The target was a winged helix-turn-helix domain from Haloferacales.

Target sequence: MYNPTNRSLGPLSGDAYEILLTAIEPSEGIAPEKALGNLREEGFSDGDAEFAIERLLLRGYLYEVDGELFITERAGSSSE

Starting antibody Fv (heavy chain H: and light chain L:, each numbered sequentially; target residues take no prefix): VH: EVQLVQSGAEVKKPGESLKISCKGSGYTFTLISIGWVRQMPGKGLEWMGFIFLPLNSTNYAPSFQGQVTISADKSISTAYLQWSSLKASDTAMYYCARSSLDESGRPRVSWGQGTLVTVSS VL: DIQMTQSPSSLSASVGDRVTITCRASQSIGSELAWYQQKPGKAPKLLIYAADILQSGVPSRFSGSGSGTDFTLTISSLQPEDFATYYCQQDDSAPLTFGQGTKVEIK

Folding the sequences together gives this model.
């Protein structure tokens, strides 16, 4: 998509991404309601959680298949 | 390919209700929101709020909370902006906007053509 | 709310000039900053997203830079069709907020 090493997510989306990395199993999807629930448990308001998910999709950190969310592999760089 | 088509211009009197629409067409993301933006005559852009389509949940800018209602009907790909009692200060151009991804997965923002609302005493 | 302060509010320049518009956020927004162009009677047009990524179809004379709180839109060689009002917008968190706009007039 694009290389995030020269750009940073904002604080909201960055925090959301870190939370979701621990909640989503590799190669498995997660229902949007569950992803939002994980964020709310970490203190996101409903609006902030919804907004963060949209940003992550638009920035390529997540992708959607059949209404489920997946972590994008190798987003931004050669990471481990 | 995403198009947002808004309902036509409105001329209203103070105290009247109004519901304007924004209908989307073309390929779209299901996990995306539709936002509303106000532009008062000769003034800048003001974000009013958005509706997150998957859950039909809304988020408003503080100055618009309780002043308007944002809603959507997903079955016809349409978002709405609604006033229960218009004021002369509601005279403005109203835009809807929607983010999406193009064929290469890059972000795009589509804007409706705008709906001019004139509220005259 | 994150407040966006744009400078200048208006400017007048000649064709070929380098034009710079700045935008400051009241708190860090990372690179979550968009630039829009709006011509009279038209909806805004996205020029730049993520602070420095040029939208498809936008001429390369437009560029963006910055992260955190300070951002810049540059037009390297102003053209007659660049007469417009330019807005920055943070899209880091709701409520989304716009700068007040910069009107660019061509002499």
């Amino acid at each position: 998509m694009y290389n995030p090493t020269n750009r940073s997510l904002g604080p909201l989306s960055g925090d959301a991404y870190e939370i979701l990395l621990t909640a989503i199993e590799p190669s498995e999807g997660i229902a949007p309601e569950k992803a939002l629930g994980n964020l709310r448990e970490e203190g996101f308001s409903d609006g902030d959680a919804e907004f963060a998910i949209e940003r992550l999709l638009l920035r390529g950190y997540l992708y959607e298949v059949d209404g489920e969310l997946f972590i994008t592999e190798r987003a931004g760089s050669s990471s481990e | 390919e995403v198009q947002l088509v808004q309902s036509g211009a409105e001329v209203k009197k103070p105290g009247e209700s109004l519901k304007i629409s924004c209908k989307g067409s073309g390929y779209t993301f299901t996990l995306i929101s539709i936002g509303w933006v106000r532009q008062m005559p000769g003034k800048g852009l003001e974000w009013m709020g958005f509706i997150f389509l998957p859950l039909n949940s809304t988020n408003y800018a503080p100055s618009f909370q309780g002043q308007v209602t944002i809603s959507a009907d997903k079955s016809i790909s349409t978002a709405y902006l609604q006033w229960s009692s218009l004021k002369a200060s509601d005279t403005a151009m109203y835009y809807c906007a929607r983010s999406s991804l193009d064929e290469s997965g890059r972000p795009r923002v589509s804007w409706g053509q705008g709906t001019l609302v004139t509220v005259s005493s | 709310d994150i407040q966006m302060t744009q400078s200048p509010s208006s400017l007048s320049a000649s064709v070929g000039d380098r034009v710079t518009i700045t935008c400051r956020a009241s708190q860090s927004i990372g690179s979550e900053l968009a630039w829009y162009q709006q011509k009279p009677g038209k909806a805004p047009k996205l020029l730049i997203y993520a602070a420095d990524i040029l939208q498809s179809g936008v001429p390369s004379r437009f560029s963006g830079s910055g992260s955190g709180t300070d951002f810049t839109l540059t037009i390297s060689s102003l053209q007659p069709e660049d007469f417009a009002t330019y807005y920055c917008q943070q899209d880091d968190s709701a409520p989304l907020t716009f700068g007040q706009g910069t009107k660019v007039e061509i002499k």

All structures were computed, and each substitution's effect was inferred from the predicted interface rather than measured.

After the first step, H:S57->L, the binder was predicted to bind more loosely. The serine, in CDR-H2, had hydrogen-bonded to E50, whereas leucine only rested against it, and H:L31 lost contact with E64. Replacing a hydroxyl with hydrocarbon beside a carboxylate probably accounted for the cost. The starting design remained the baseline.

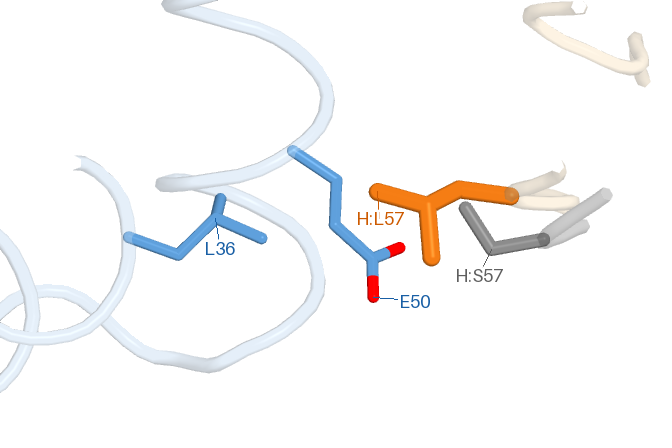
H:S57->L near L36 and E50, with the old binder laid onto the new pose, the old side chain gray, the new one orange and target residues blue. Dashes in these pictures mark polar contacts in a single prediction; the discussion ignores those that don't recur across predictions.

With L:A50->D in CDR-L2, the modelled binder held the target about as firmly. Alanine had only grazed R7 and R59, while aspartate formed a salt bridge with R59. Charged groups must shed water to pair, which may have cancelled the benefit. The substitution was not kept.

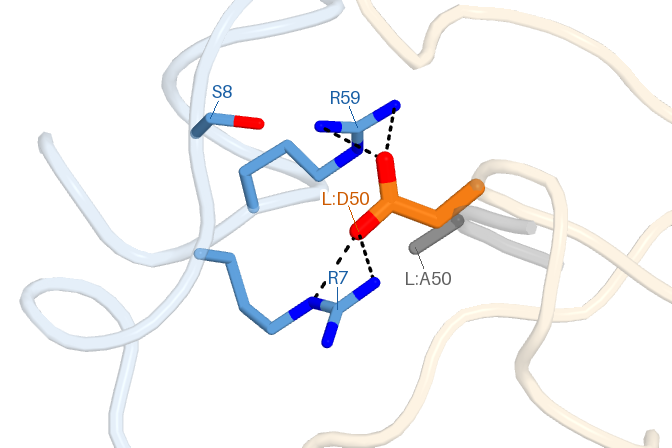
L:A50->D with R7, S8 and R59.

Predicted binding after L:D91->L in CDR-L3 was stronger, and this became the baseline. Leucine gave up a salt bridge to R55 but kept the packing and backbone hydrogen bond there. New hydrogen bonds joined L:Y49 to R55 and the H:T30 backbone to E64, and H:L55 reached E50, although H:I32 left E54. Arginine has a long nonpolar stem, so covering it may have been worth more than pairing with its charge.

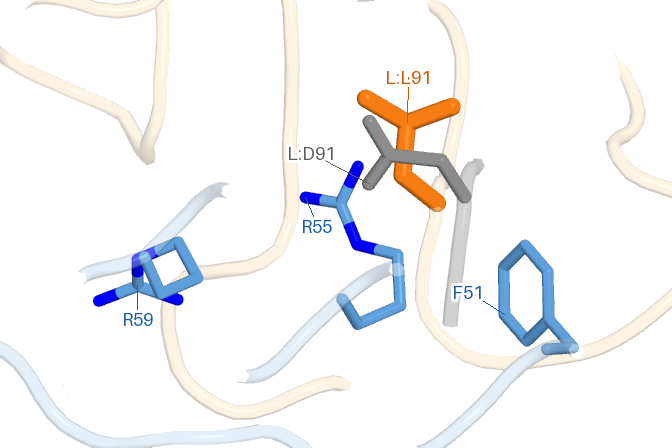
L:D91->L with F51, R55 and R59.

Relative to that baseline, H:S99->A in CDR-H3 made a poorer predicted binder. Both side chains lay against L58, so the contacts did not explain why removing the hydroxyl mattered. Serine stayed.

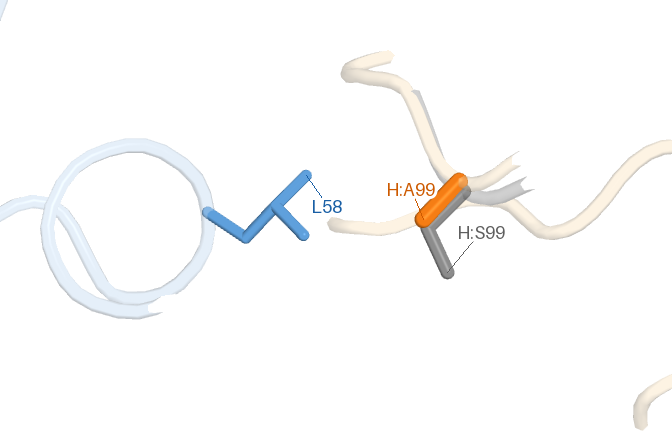
H:S99->A beside L58.

After L:D92->L in CDR-L3, the binder was expected to bind far more loosely. Aspartate had sat against G10 in a target loop, but the leucine variant could not be placed reliably, leaving no new contacts to interpret. The exchange that helped at the neighbouring position did not transfer, and it was dropped.

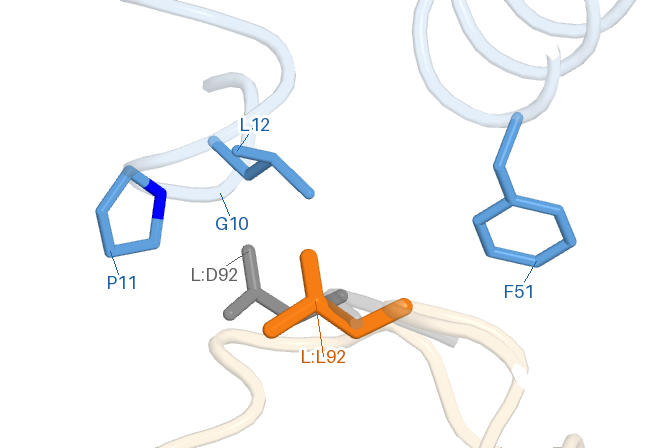
L:D92->L with G10, P11, L12 and F51.

With L:D92->Y, the modelled binder held the target far less firmly than the baseline did. Again the pose was too uncertain to show what replaced the G10 contact. Leucine and tyrosine both add bulk and remove charge, and either change could have been responsible. Aspartate was retained.

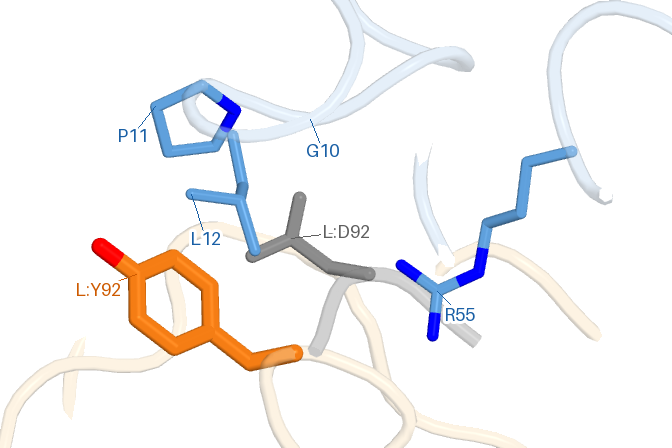
L:D92->Y with G10, P11, L12 and R55.

Computed binding after L:A94->P, also in CDR-L3, was stronger. Alanine had made no consistent contact, whereas proline packed against F51 on a target helix. Meanwhile H:F50 shifted from F51 to G47, H:L55 left E50, and L:I53 left Y2. Proline offers a nonpolar ring to an aromatic neighbour and also restricts its own backbone, so better packing and a stiffer loop were both plausible explanations. It joined L:L91 in the baseline.

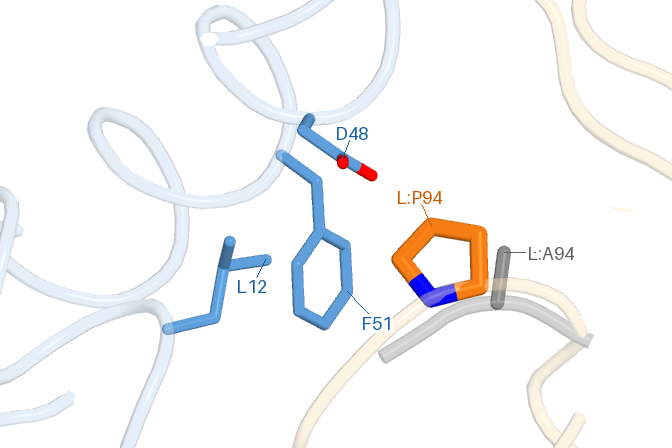
L:A94->P with L12, D48 and F51.

Against the new baseline, H:P54->Y in CDR-H2 gave a roughly equivalent predicted binder. Proline had had no lasting contact, while tyrosine reached P32 and E33 and hydrogen-bonded to the latter. Elsewhere, L:E32 gained packing with R59 but lost its hydrogen bond to the G10 backbone. The gains and loss may have balanced, and tyrosine was not adopted.

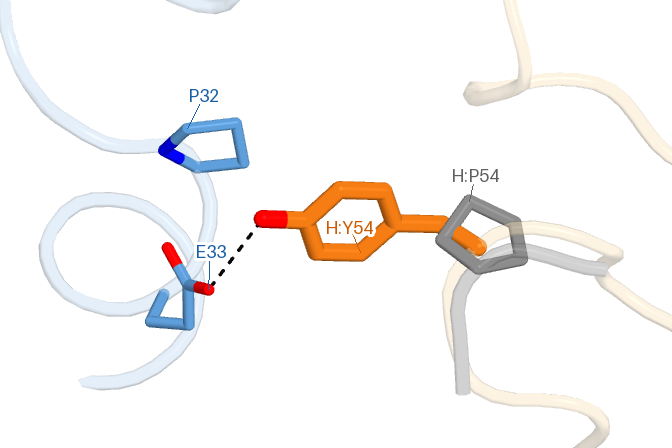
H:P54->Y with P32 and E33.

After L:I29->L in CDR-L1, the binder was expected to bind much as before. Isoleucine had brushed G10 and P11, and leucine touched these and L9 just as lightly. Moving a methyl branch at the rim of the interface apparently mattered little, and the baseline stood.

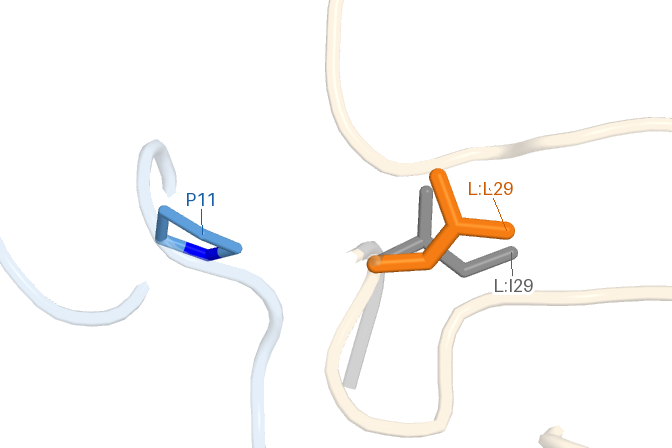
L:I29->L beside P11.

With H:F52->L in CDR-H2, the modelled binder held the target much less firmly. Leucine kept phenylalanine's contact with E50 and added E54. However, H:L31 came away from P32, L57 and L69, even as H:I32 met L57 and L58 and H:F50 met F51. The aromatic ring may have helped seat the heavy-chain loops so that H:L31 could reach its hydrophobic patch. Phenylalanine stayed.

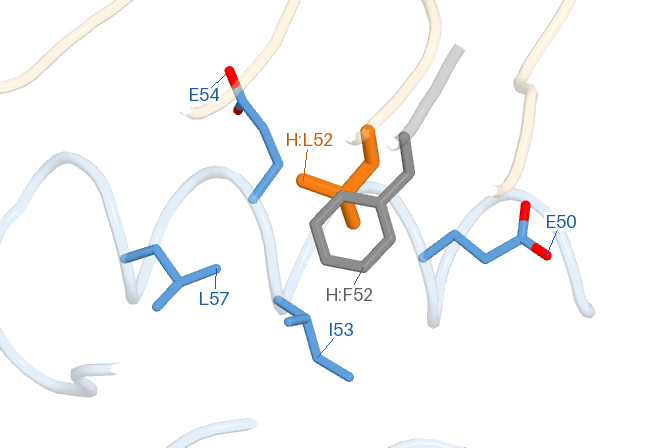
H:F52->L with E50, I53, E54 and L57, the old binder laid onto the new pose.

Predicted binding after L:D92->V was weaker, so valine was discarded. It lay against G10 as aspartate had, and the contacts alone did not explain the loss. Its penalty was milder than those of the larger leucine and tyrosine, suggesting that this CDR-L3 position benefited from both a compact shape and a carboxylate.

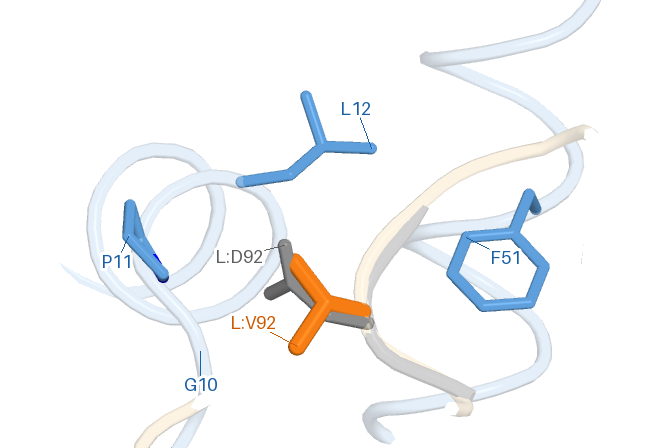
L:D92->V with G10, P11, L12 and F51.

Relative to the baseline, H:S33->Y in CDR-H1 made a far poorer predicted binder. Serine had hydrogen-bonded to E54 through both its side chain and its backbone. Tyrosine instead spread over E50, F51 and E54, bonding to the backbones of E50 and F51. Broader contact apparently could not replace a small residue's close fit to the E54 carboxylate, and serine was kept.

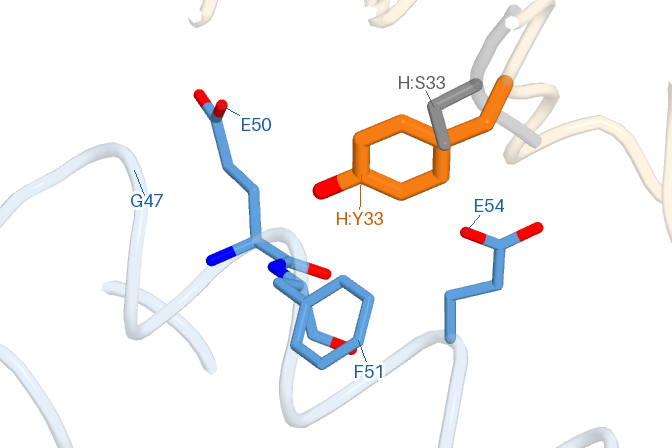
H:S33->Y with G47, E50, F51 and E54.

After L:S28->A in CDR-L1, the binder was predicted to bind about as before. Either residue only skimmed P11, so the hydroxyl probably contributed little. The baseline was unchanged.

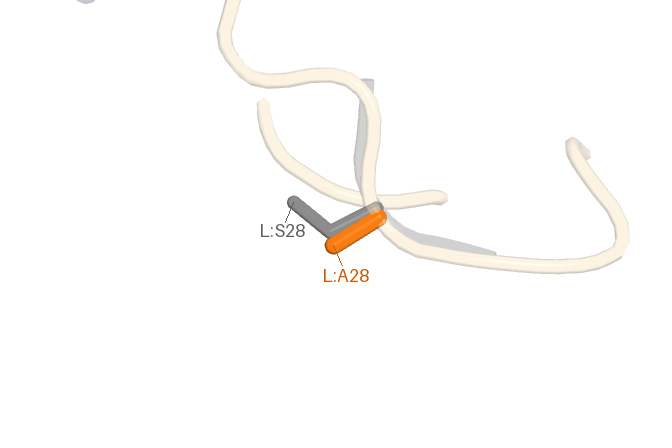
L:S28->A, with no target residue close enough to draw.

With H:P107->I in CDR-H3, the modelled binder held the target more firmly. Proline had scarcely reached L58, while isoleucine packed against it, with no contact changes elsewhere. The branched side chain probably buried more of this helical leucine, extending a hydrophobic contact that the loop already made. The substitution entered the baseline.

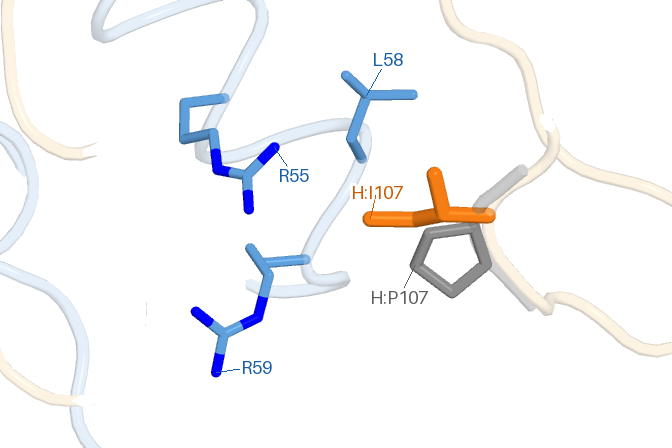
H:P107->I with R55, L58 and R59.

Computed binding after H:F52->W in CDR-H2 was about the same. Tryptophan preserved the E50 contact and also reached L36, while L:S31 gained a hydrogen bond to the S8 backbone. Set beside the leucine result, this suggested that an aromatic ring mattered here but a larger one added little. Phenylalanine was retained.

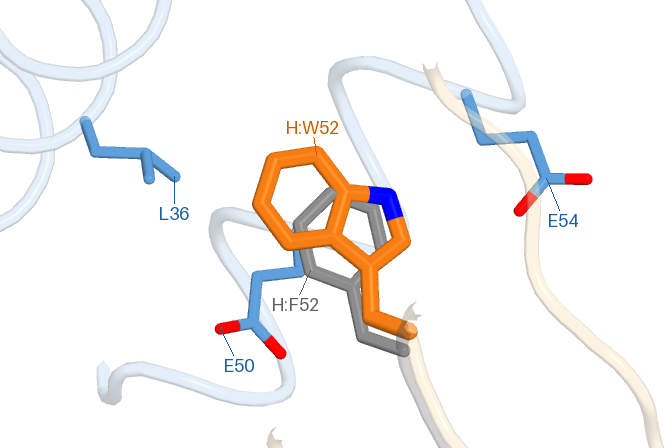
H:F52->W with L36, E50 and E54.

The best design overall combined L:D91->L, L:A94->P and H:P107->I. Its interface was modelled confidently, and it was predicted to bind far better than the starting design.

Final sequence: VH: EVQLVQSGAEVKKPGESLKISCKGSGYTFTLISIGWVRQMPGKGLEWMGFIFLPLNSTNYAPSFQGQVTISADKSISTAYLQWSSLKASDTAMYYCARSSLDESGRIRVSWGQGTLVTVSS VL: DIQMTQSPSSLSASVGDRVTITCRASQSIGSELAWYQQKPGKAPKLLIYAADILQSGVPSRFSGSGSGTDFTLTISSLQPEDFATYYCQQLDSPPLTFGQGTKVEIK

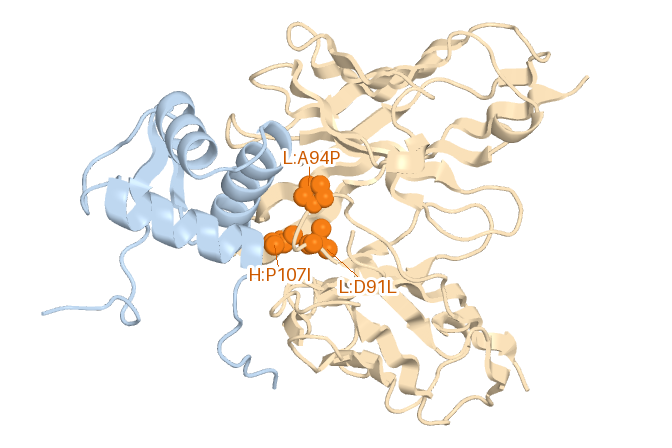
The whole final complex, with the target pale blue, the binder pale orange and side chains that differ from the start as orange spheres.

Taken together, the predictions favored nonpolar side chains against the target's helical F51, R55 and L58. L:P94 joined L:L96 at F51, L:L91 covered R55, and H:I107 joined H:S99 and H:L101 at L58. Nearby, H:L31 occupied the patch formed by P32, L57 and L69, perhaps supported by H:F52, where either aromatic residue served.

They also favored keeping small polar residues: H:S33 and H:S57 for hydrogen bonds to E54 and E50, and L:D92 beside G10, where in the final model it hydrogen-bonded to the L12 backbone. Salt bridges from L:E32 to R55 and R59 and from L:D52 to R7 persisted, although no step tested them directly.

The changes to avoid, by these predictions, were bulky or nonpolar replacements for those small polar residues, leucine at H:F52 and alanine at H:S99. Conservative changes at the CDR-L1 rim and extra contacts from L:D50 or H:Y54 brought no clear predicted gain.